# An antibody Fv against Chryseobacterium D-lactate dehydrogenase

The surface this antibody covers is a short strand of the target, the acidic, threonine-rich loop that follows it, and a helical turn bearing aromatic side chains, with neighbouring helices at the edges. The target is D-lactate dehydrogenase from Chryseobacterium, possibly a single domain of it.

Target sequence: MKVIIYNINQEDKKLLALANRKKHKITIITSPLDETTVYFADSKDVVILTDHISPEIIELLSSLNIKYLLFDSDELSPAETSLIKNKGFTFIQIKNSDQKPKAFQIIDILDEWEKSDKDHSERK

Starting heavy and light chains: VH: EVQLLESGGGVVQPGGSLRLSCAASGFTFRRFTMNWVRQAPGRGLEWVSAIGVLGTKTYYADSVKGRFTISRDNSKNTLYLQMNSLRAEDTAVYYCAKLSPAEDGDELYPILDYWGQGTLVTVSS VL: DIVMTQSPLSLPVTPGEPASISCRSSQSLLANDGNNYLDWYLQKPGQSPQLLIYLASYRFSGVPDRFSGSGSGTDFTLKISRVEAEDVGVYYCMQRFRTPHTFGQGTRLEIK

Residues are numbered sequentially along each chain, without an antibody numbering scheme. All structures and binding effects here are model predictions, so experiments could tell a different story. Each trial is compared with the current lead, initially the starting design.

## CDR-H2 and the acidic loop

What happens with heavy-chain Gly52Tyr + Glu107Ser + light-chain Gly34Arg? The combination is predicted to be strongly deleterious, and no reliable binding pose emerges. In the current lead, heavy-chain Gly52 grazes target Glu35 and Thr36, heavy-chain Glu107 forms a salt bridge with target Lys13, and light-chain Gly34 grazes target Gln10. Crowding at either glycine or loss of the charge pair could be responsible.

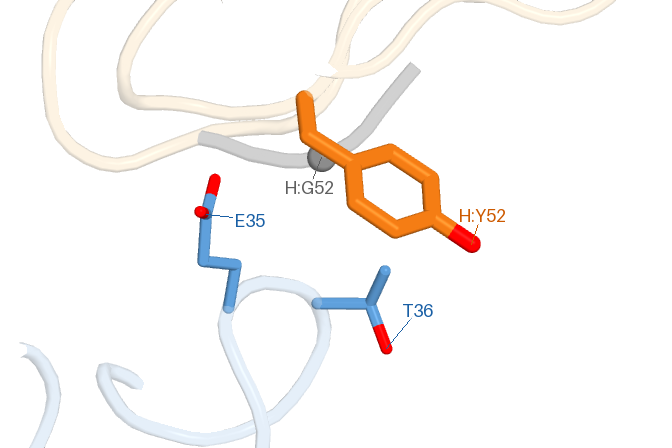
Heavy-chain Gly52Tyr beside target Glu35 and Thr36, with the old side chain gray, the new one orange and target residues blue, as in all close-ups. Dashes in these pictures mark polar contacts in a single prediction; some don't hold up in repeat predictions, and the text doesn't count them.

How does heavy-chain Leu54His fare alone? It too is predicted to be strongly deleterious. Leu54 in CDR-H2 packs against target Glu35, Glu56 and Leu60 while its backbone hydrogen-bonds to Glu35. With histidine, the model cannot place the antibody confidently. A flat, polar ring probably fits this spot less well than a branched aliphatic side chain.

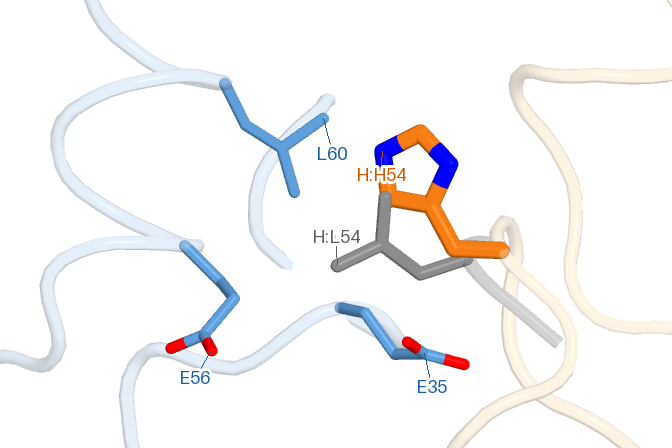
Heavy-chain Leu54His with target Glu35, Glu56 and Leu60.

What about heavy-chain Lys57Leu + Glu103Gln? This pair is predicted to be beneficial and becomes the current lead. Leu57 gives up lysine's salt bridge to target Asp34, but packs along target Asp34, Glu35 and Thr36 and keeps the backbone hydrogen bond to Glu35. Gln103 brushes target Thr27, where glutamate had no lasting contact. Heavy-chain Thr33 and Thr56 also gain hydrogen bonds to the acidic loop. Closer packing may outweigh an exposed salt bridge, though neither mutation is tested alone.

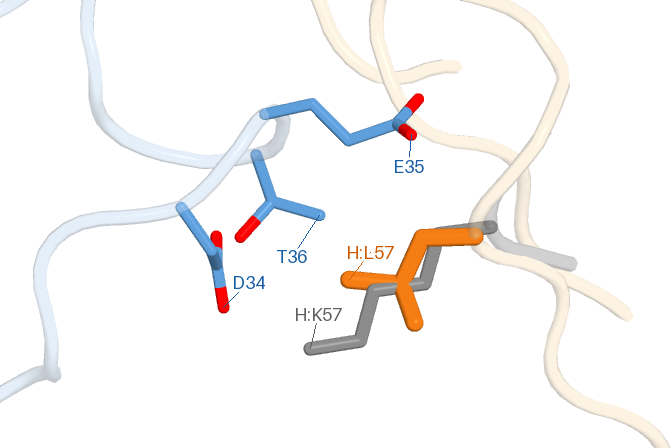
Heavy-chain Lys57Leu with target Asp34, Glu35 and Thr36.

## The central strand and the rim

Does heavy-chain Asp106Thr + Glu107Asp + light-chain Tyr37Met make a difference? The predicted effect is neutral, and the current lead stays. In CDR-H3, Thr106 keeps the backbone pairing with target Ile28, and the shorter Asp107 still reaches target Lys13. Light-chain Met37 packs against target Thr30 in place of tyrosine's hydrogen bond. Small gains and losses elsewhere may cancel.

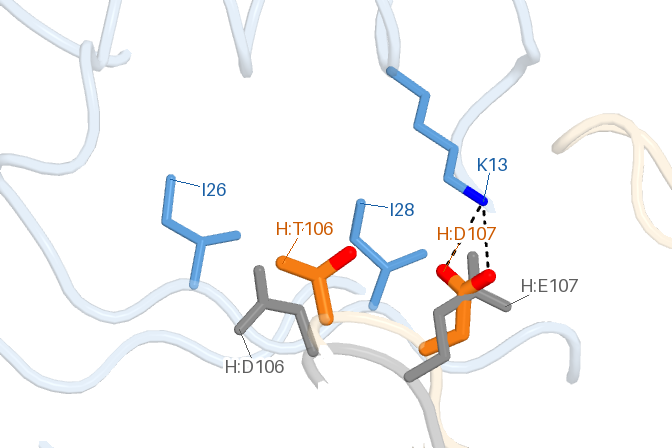
Heavy-chain Asp106Thr + Glu107Asp with target Lys13, Ile26 and Ile28.

And a charge reversal in CDR-H1, heavy-chain Arg30Asp? This is predicted to be neutral and is not kept. Either side chain only skims target Tyr39, which suggests that charge matters little at this peripheral position.

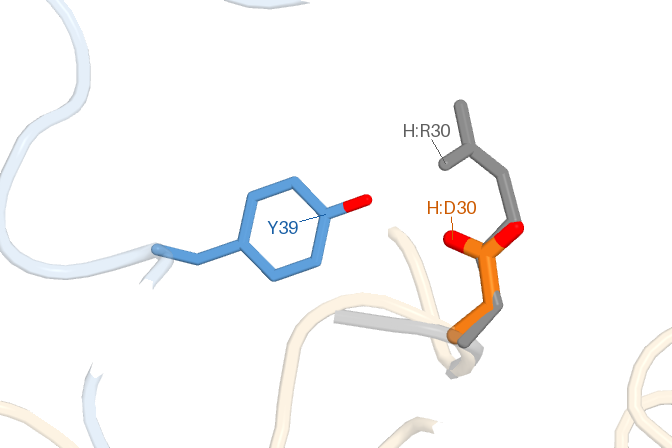
Heavy-chain Arg30Asp near target Tyr39.

What does light-chain Asn32Asp do in CDR-L1? Again the prediction is neutral, leaving the current lead in place. Both residues hydrogen-bond to target Gln10 backbone to backbone, an interaction that a similarly shaped side chain can readily preserve.

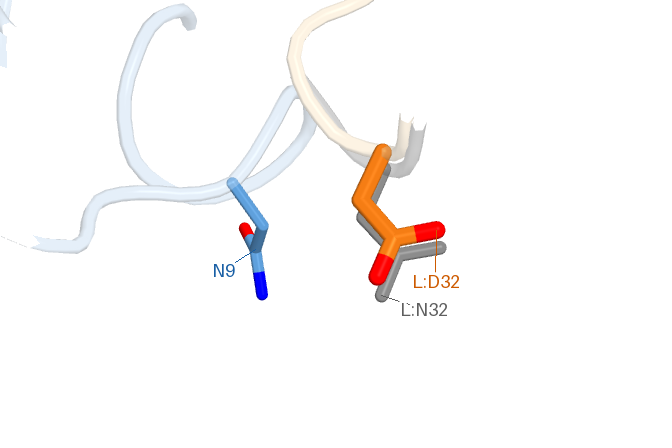
Light-chain Asn32Asp near target Asn9.

## Around target Tyr39 and Phe40

What follows from heavy-chain Val53Tyr + light-chain Asn32Tyr? Together they are predicted to be strongly deleterious, with no dependable pose. Heavy-chain Val53 sits against target Glu35 and Tyr39, its backbone hydrogen-bonded to Glu35. A large ring could plausibly prise this contact apart, but the light-chain tyrosine might instead disturb the pairing with target Gln10.

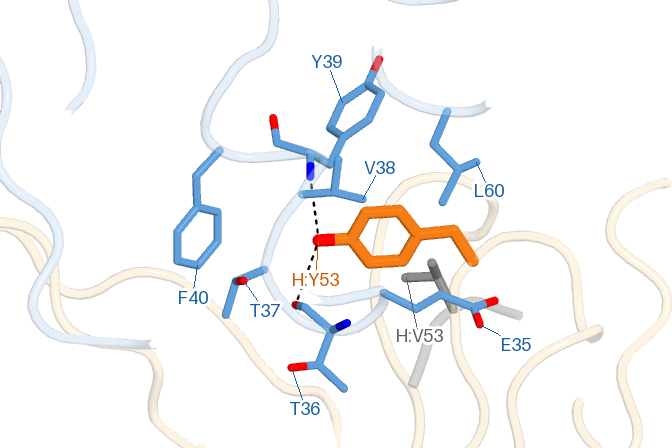
Heavy-chain Val53Tyr with target Glu35 through Phe40 and Leu60.

How about heavy-chain Val53Lys + Gln103Leu? A strongly deleterious effect is predicted. Lys53 forms a salt bridge with target Asp42, but valine's contacts with Glu35 and Tyr39 disappear and the antibody shifts. Heavy-chain Arg31 loses its own hold on target Tyr39 and Asp42, while Leu103 makes no lasting contact. The new salt bridge and the packing gained elsewhere apparently fail to repay what is displaced.

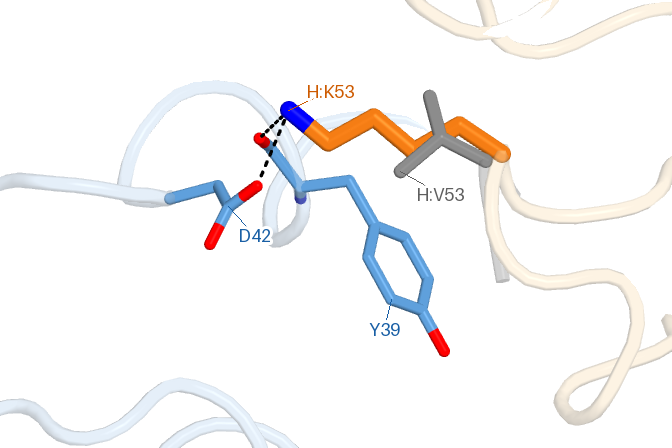
Heavy-chain Val53Lys with target Tyr39 and Asp42, the old binder laid onto the new pose.

Where does heavy-chain Pro101Gln + Asp106Arg take us? This pair is also predicted to be strongly deleterious, although the contacts do little to explain it. Gln101 still packs on target Phe40, and Arg106 still pairs with the backbone of target Ile28. At target Thr30, light-chain Asp33 loses a hydrogen bond and light-chain Tyr37 gains packing. Losing proline's rigidity or reversing a charge might unsettle CDR-H3.

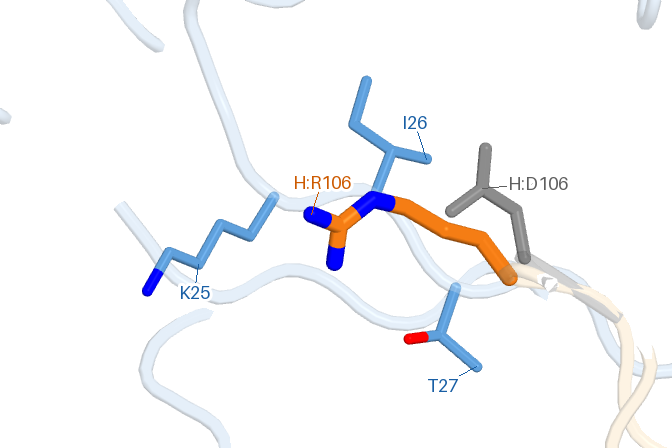
Heavy-chain Asp106Arg near target Lys25, Ile26 and Thr27.

## From the acidic loop to target Thr30

What is the effect of heavy-chain Thr33Ala + light-chain Asn32Arg + Phe60Tyr? The set is predicted to be beneficial, and all three mutations enter the current lead. Heavy-chain Ala33 keeps the packing on target Thr36 without threonine's hydrogen bond. Light-chain Arg32 retains the backbone pairing with target Gln10, and light-chain position 60 remains out of steady contact.

Around target Thr30, heavy-chain Leu108 gains a backbone pairing and light-chain Tyr37 gains packing and a bond to the target backbone, while light-chain Asp33 loses its hydrogen bond. Better seating here may explain the gain, but no single mutation can take the credit.

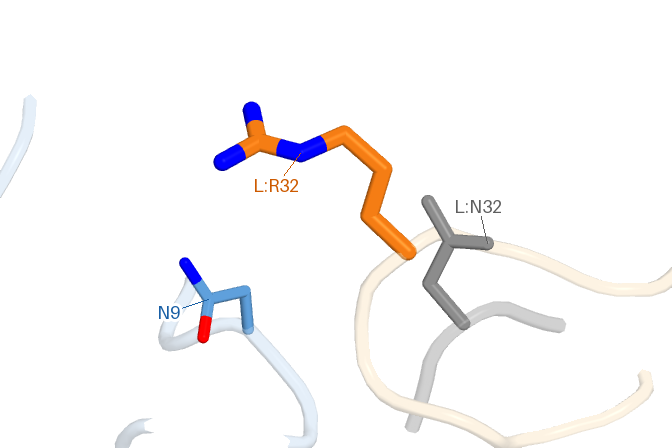
Light-chain Asn32Arg near target Asn9.

What does heavy-chain Gly52Gln do by itself? The prediction is strongly deleterious, and the model finds no convincing pose. Glycine lies just against target Glu35 and Thr36. With this position now isolated, the likeliest reading is that CDR-H2 approaches too closely to leave room for such a side chain.

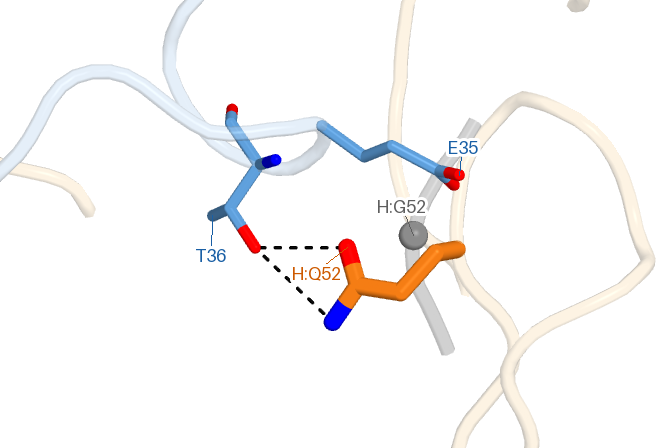
Heavy-chain Gly52Gln beside target Glu35 and Thr36.

And heavy-chain Gly52Asp + Leu108Ile? These are predicted to be strongly deleterious as well. Asp52 presses a negative charge against target Glu35, and heavy-chain Val53 and Leu54 lose their backbone hydrogen bonds to that residue. Ile108 keeps leucine's backbone pairing and its packing on target Thr27 and Ile29, but no longer reaches target Phe40. Both mutations may contribute, with repulsion adding to the suspected crowding at position 52.

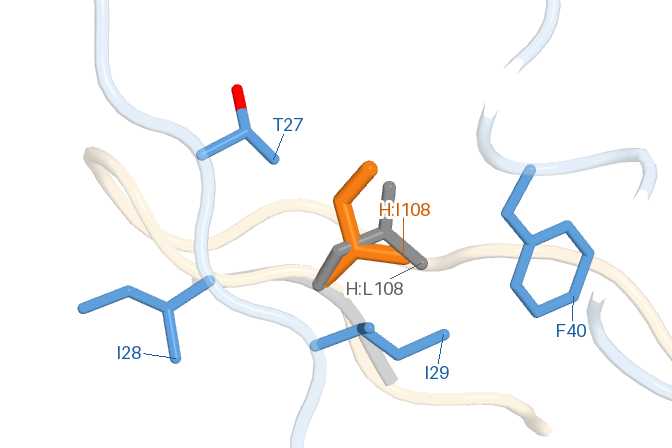
Heavy-chain Leu108Ile with target Thr27, Ile28, Ile29 and Phe40.

What comes of heavy-chain Arg31Phe + Leu54Tyr + Tyr109Ser? The trio is predicted to be strongly deleterious. Phe31 packs on target Tyr39 but cannot replace arginine's salt bridge to target Asp42. Tyr54 holds target Glu35 yet loses the packing on target Glu56 and Leu60, echoing the suspected poor fit of histidine. Ser109, like the tyrosine before it, only grazes target Thr30. The blame cannot be divided with certainty.

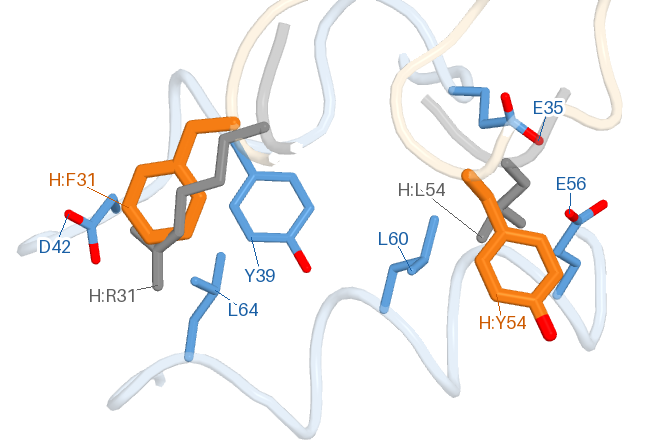
Heavy-chain Leu54Tyr + Arg31Phe with target Glu35, Tyr39, Asp42, Glu56, Leu60 and Leu64.

How does heavy-chain Val53Ile + Ser100Tyr + Glu107Arg turn out? It is predicted to be strongly deleterious, yielding no trustworthy pose. Isoleucine adds bulk between target Glu35 and Tyr39, tyrosine replaces a small residue that skims target Phe40, and arginine puts a positive charge where glutamate paired with target Lys13. Any of these could be the cause.

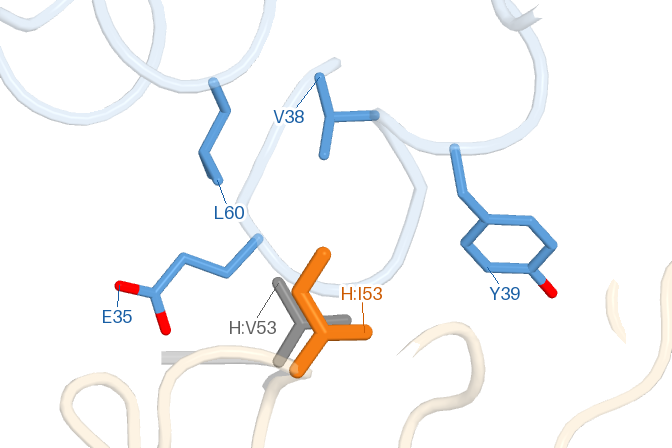
Heavy-chain Val53Ile with target Glu35, Val38, Tyr39 and Leu60.

What happens with light-chain Tyr37Ser alone? This mutation is predicted to be beneficial and joins the current lead. Tyrosine packs on target Thr30 and hydrogen-bonds to its backbone, whereas serine hardly reaches it. Yet heavy-chain Tyr109 now packs on Thr30, heavy-chain Pro110 packs on target Ile29, and light-chain Arg32 hydrogen-bonds to target Thr50. Removing the ring seems to let neighbouring loops settle closer, room that the longer methionine tried earlier may not have provided.

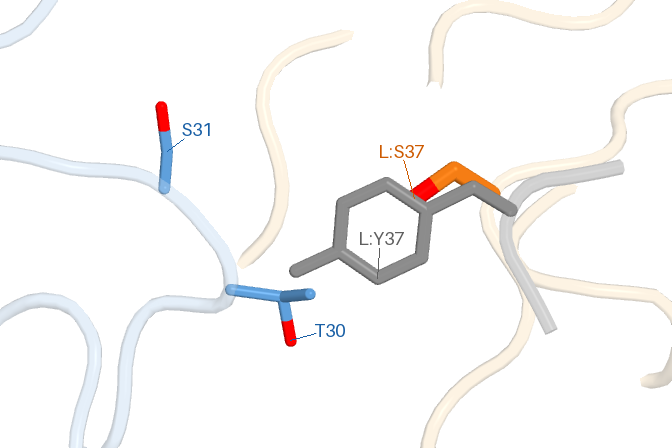
Light-chain Tyr37Ser with target Thr30 and Ser31.

What about heavy-chain Thr56Glu + light-chain Ala31Ile? The pair is predicted to be deleterious and is set aside. Heavy-chain Thr56 hydrogen-bonds to target Glu35 through its side chain. Glutamate bonds through its backbone instead and brings a like charge close to target Glu35 and Glu56. Light-chain Ile31 packs on target Thr30, which alanine only brushed, but heavy-chain Leu108 loses its pairing there. Heavy-chain Pro110 also leaves target Ser31, and light-chain Arg32 leaves target Thr50. Repulsion and crowding may both contribute.

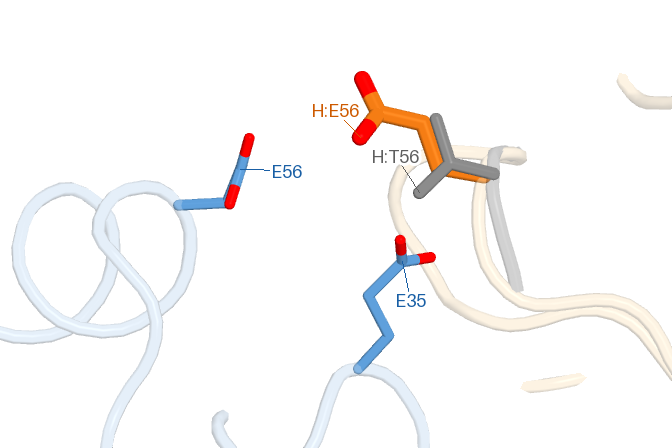
Heavy-chain Thr56Glu with target Glu35 and Glu56.

## The whole interface

The best design carries heavy-chain Thr33Ala + Lys57Leu + Glu103Gln and light-chain Asn32Arg + Tyr37Ser + Phe60Tyr. It is predicted to bind far better than the starting design, with a confidently modelled interface.

Final sequences: VH: EVQLLESGGGVVQPGGSLRLSCAASGFTFRRFAMNWVRQAPGRGLEWVSAIGVLGTLTYYADSVKGRFTISRDNSKNTLYLQMNSLRAEDTAVYYCAKLSPAQDGDELYPILDYWGQGTLVTVSS VL: DIVMTQSPLSLPVTPGEPASISCRSSQSLLARDGNNSLDWYLQKPGQSPQLLIYLASYRYSGVPDRFSGSGSGTDFTLKISRVEAEDVGVYYCMQRFRTPHTFGQGTRLEIK

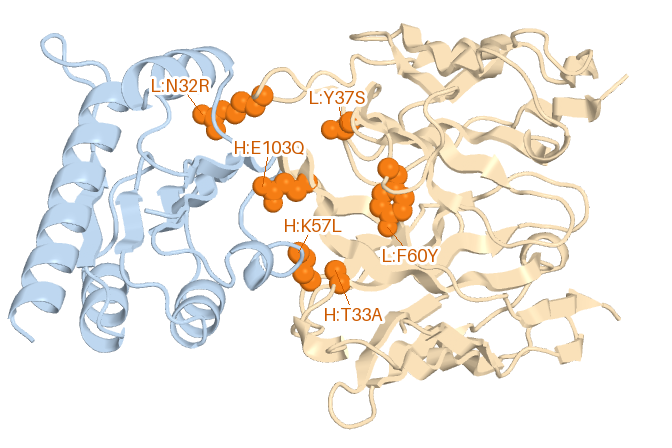
The final complex, with the target pale blue, the binder pale orange and side chains that differ from the start as orange spheres.

What does this target want from a binder? The predictions favor a compact CDR-H2 that offers hydrogen bonds to target Glu35. On the heavy chain, that means glycine at 52, valine at 53, leucines at 54 and 57, and threonine at 56. Larger residues at 52 or 53, rings at 54, and acidic side chains next to Glu35 appear only in designs predicted to be worse, though most were tested alongside other mutations.

Along the target strand, the favored designs keep the backbone pairing of heavy-chain positions 106 and 108, with Pro101, Leu108 and Pro110 covering target Phe40. They also keep heavy-chain Arg31 opposite target Asp42 and an acidic residue at heavy-chain 107 opposite target Lys13.

On the light chain, the predictions favor Arg32 reaching target Asn7, Asn9 and Thr50, Asp33 bonding to target Lys13 and Thr30, and a small serine at 37. Here they favor leaving room for neighbouring loops over adding bulk against Thr30.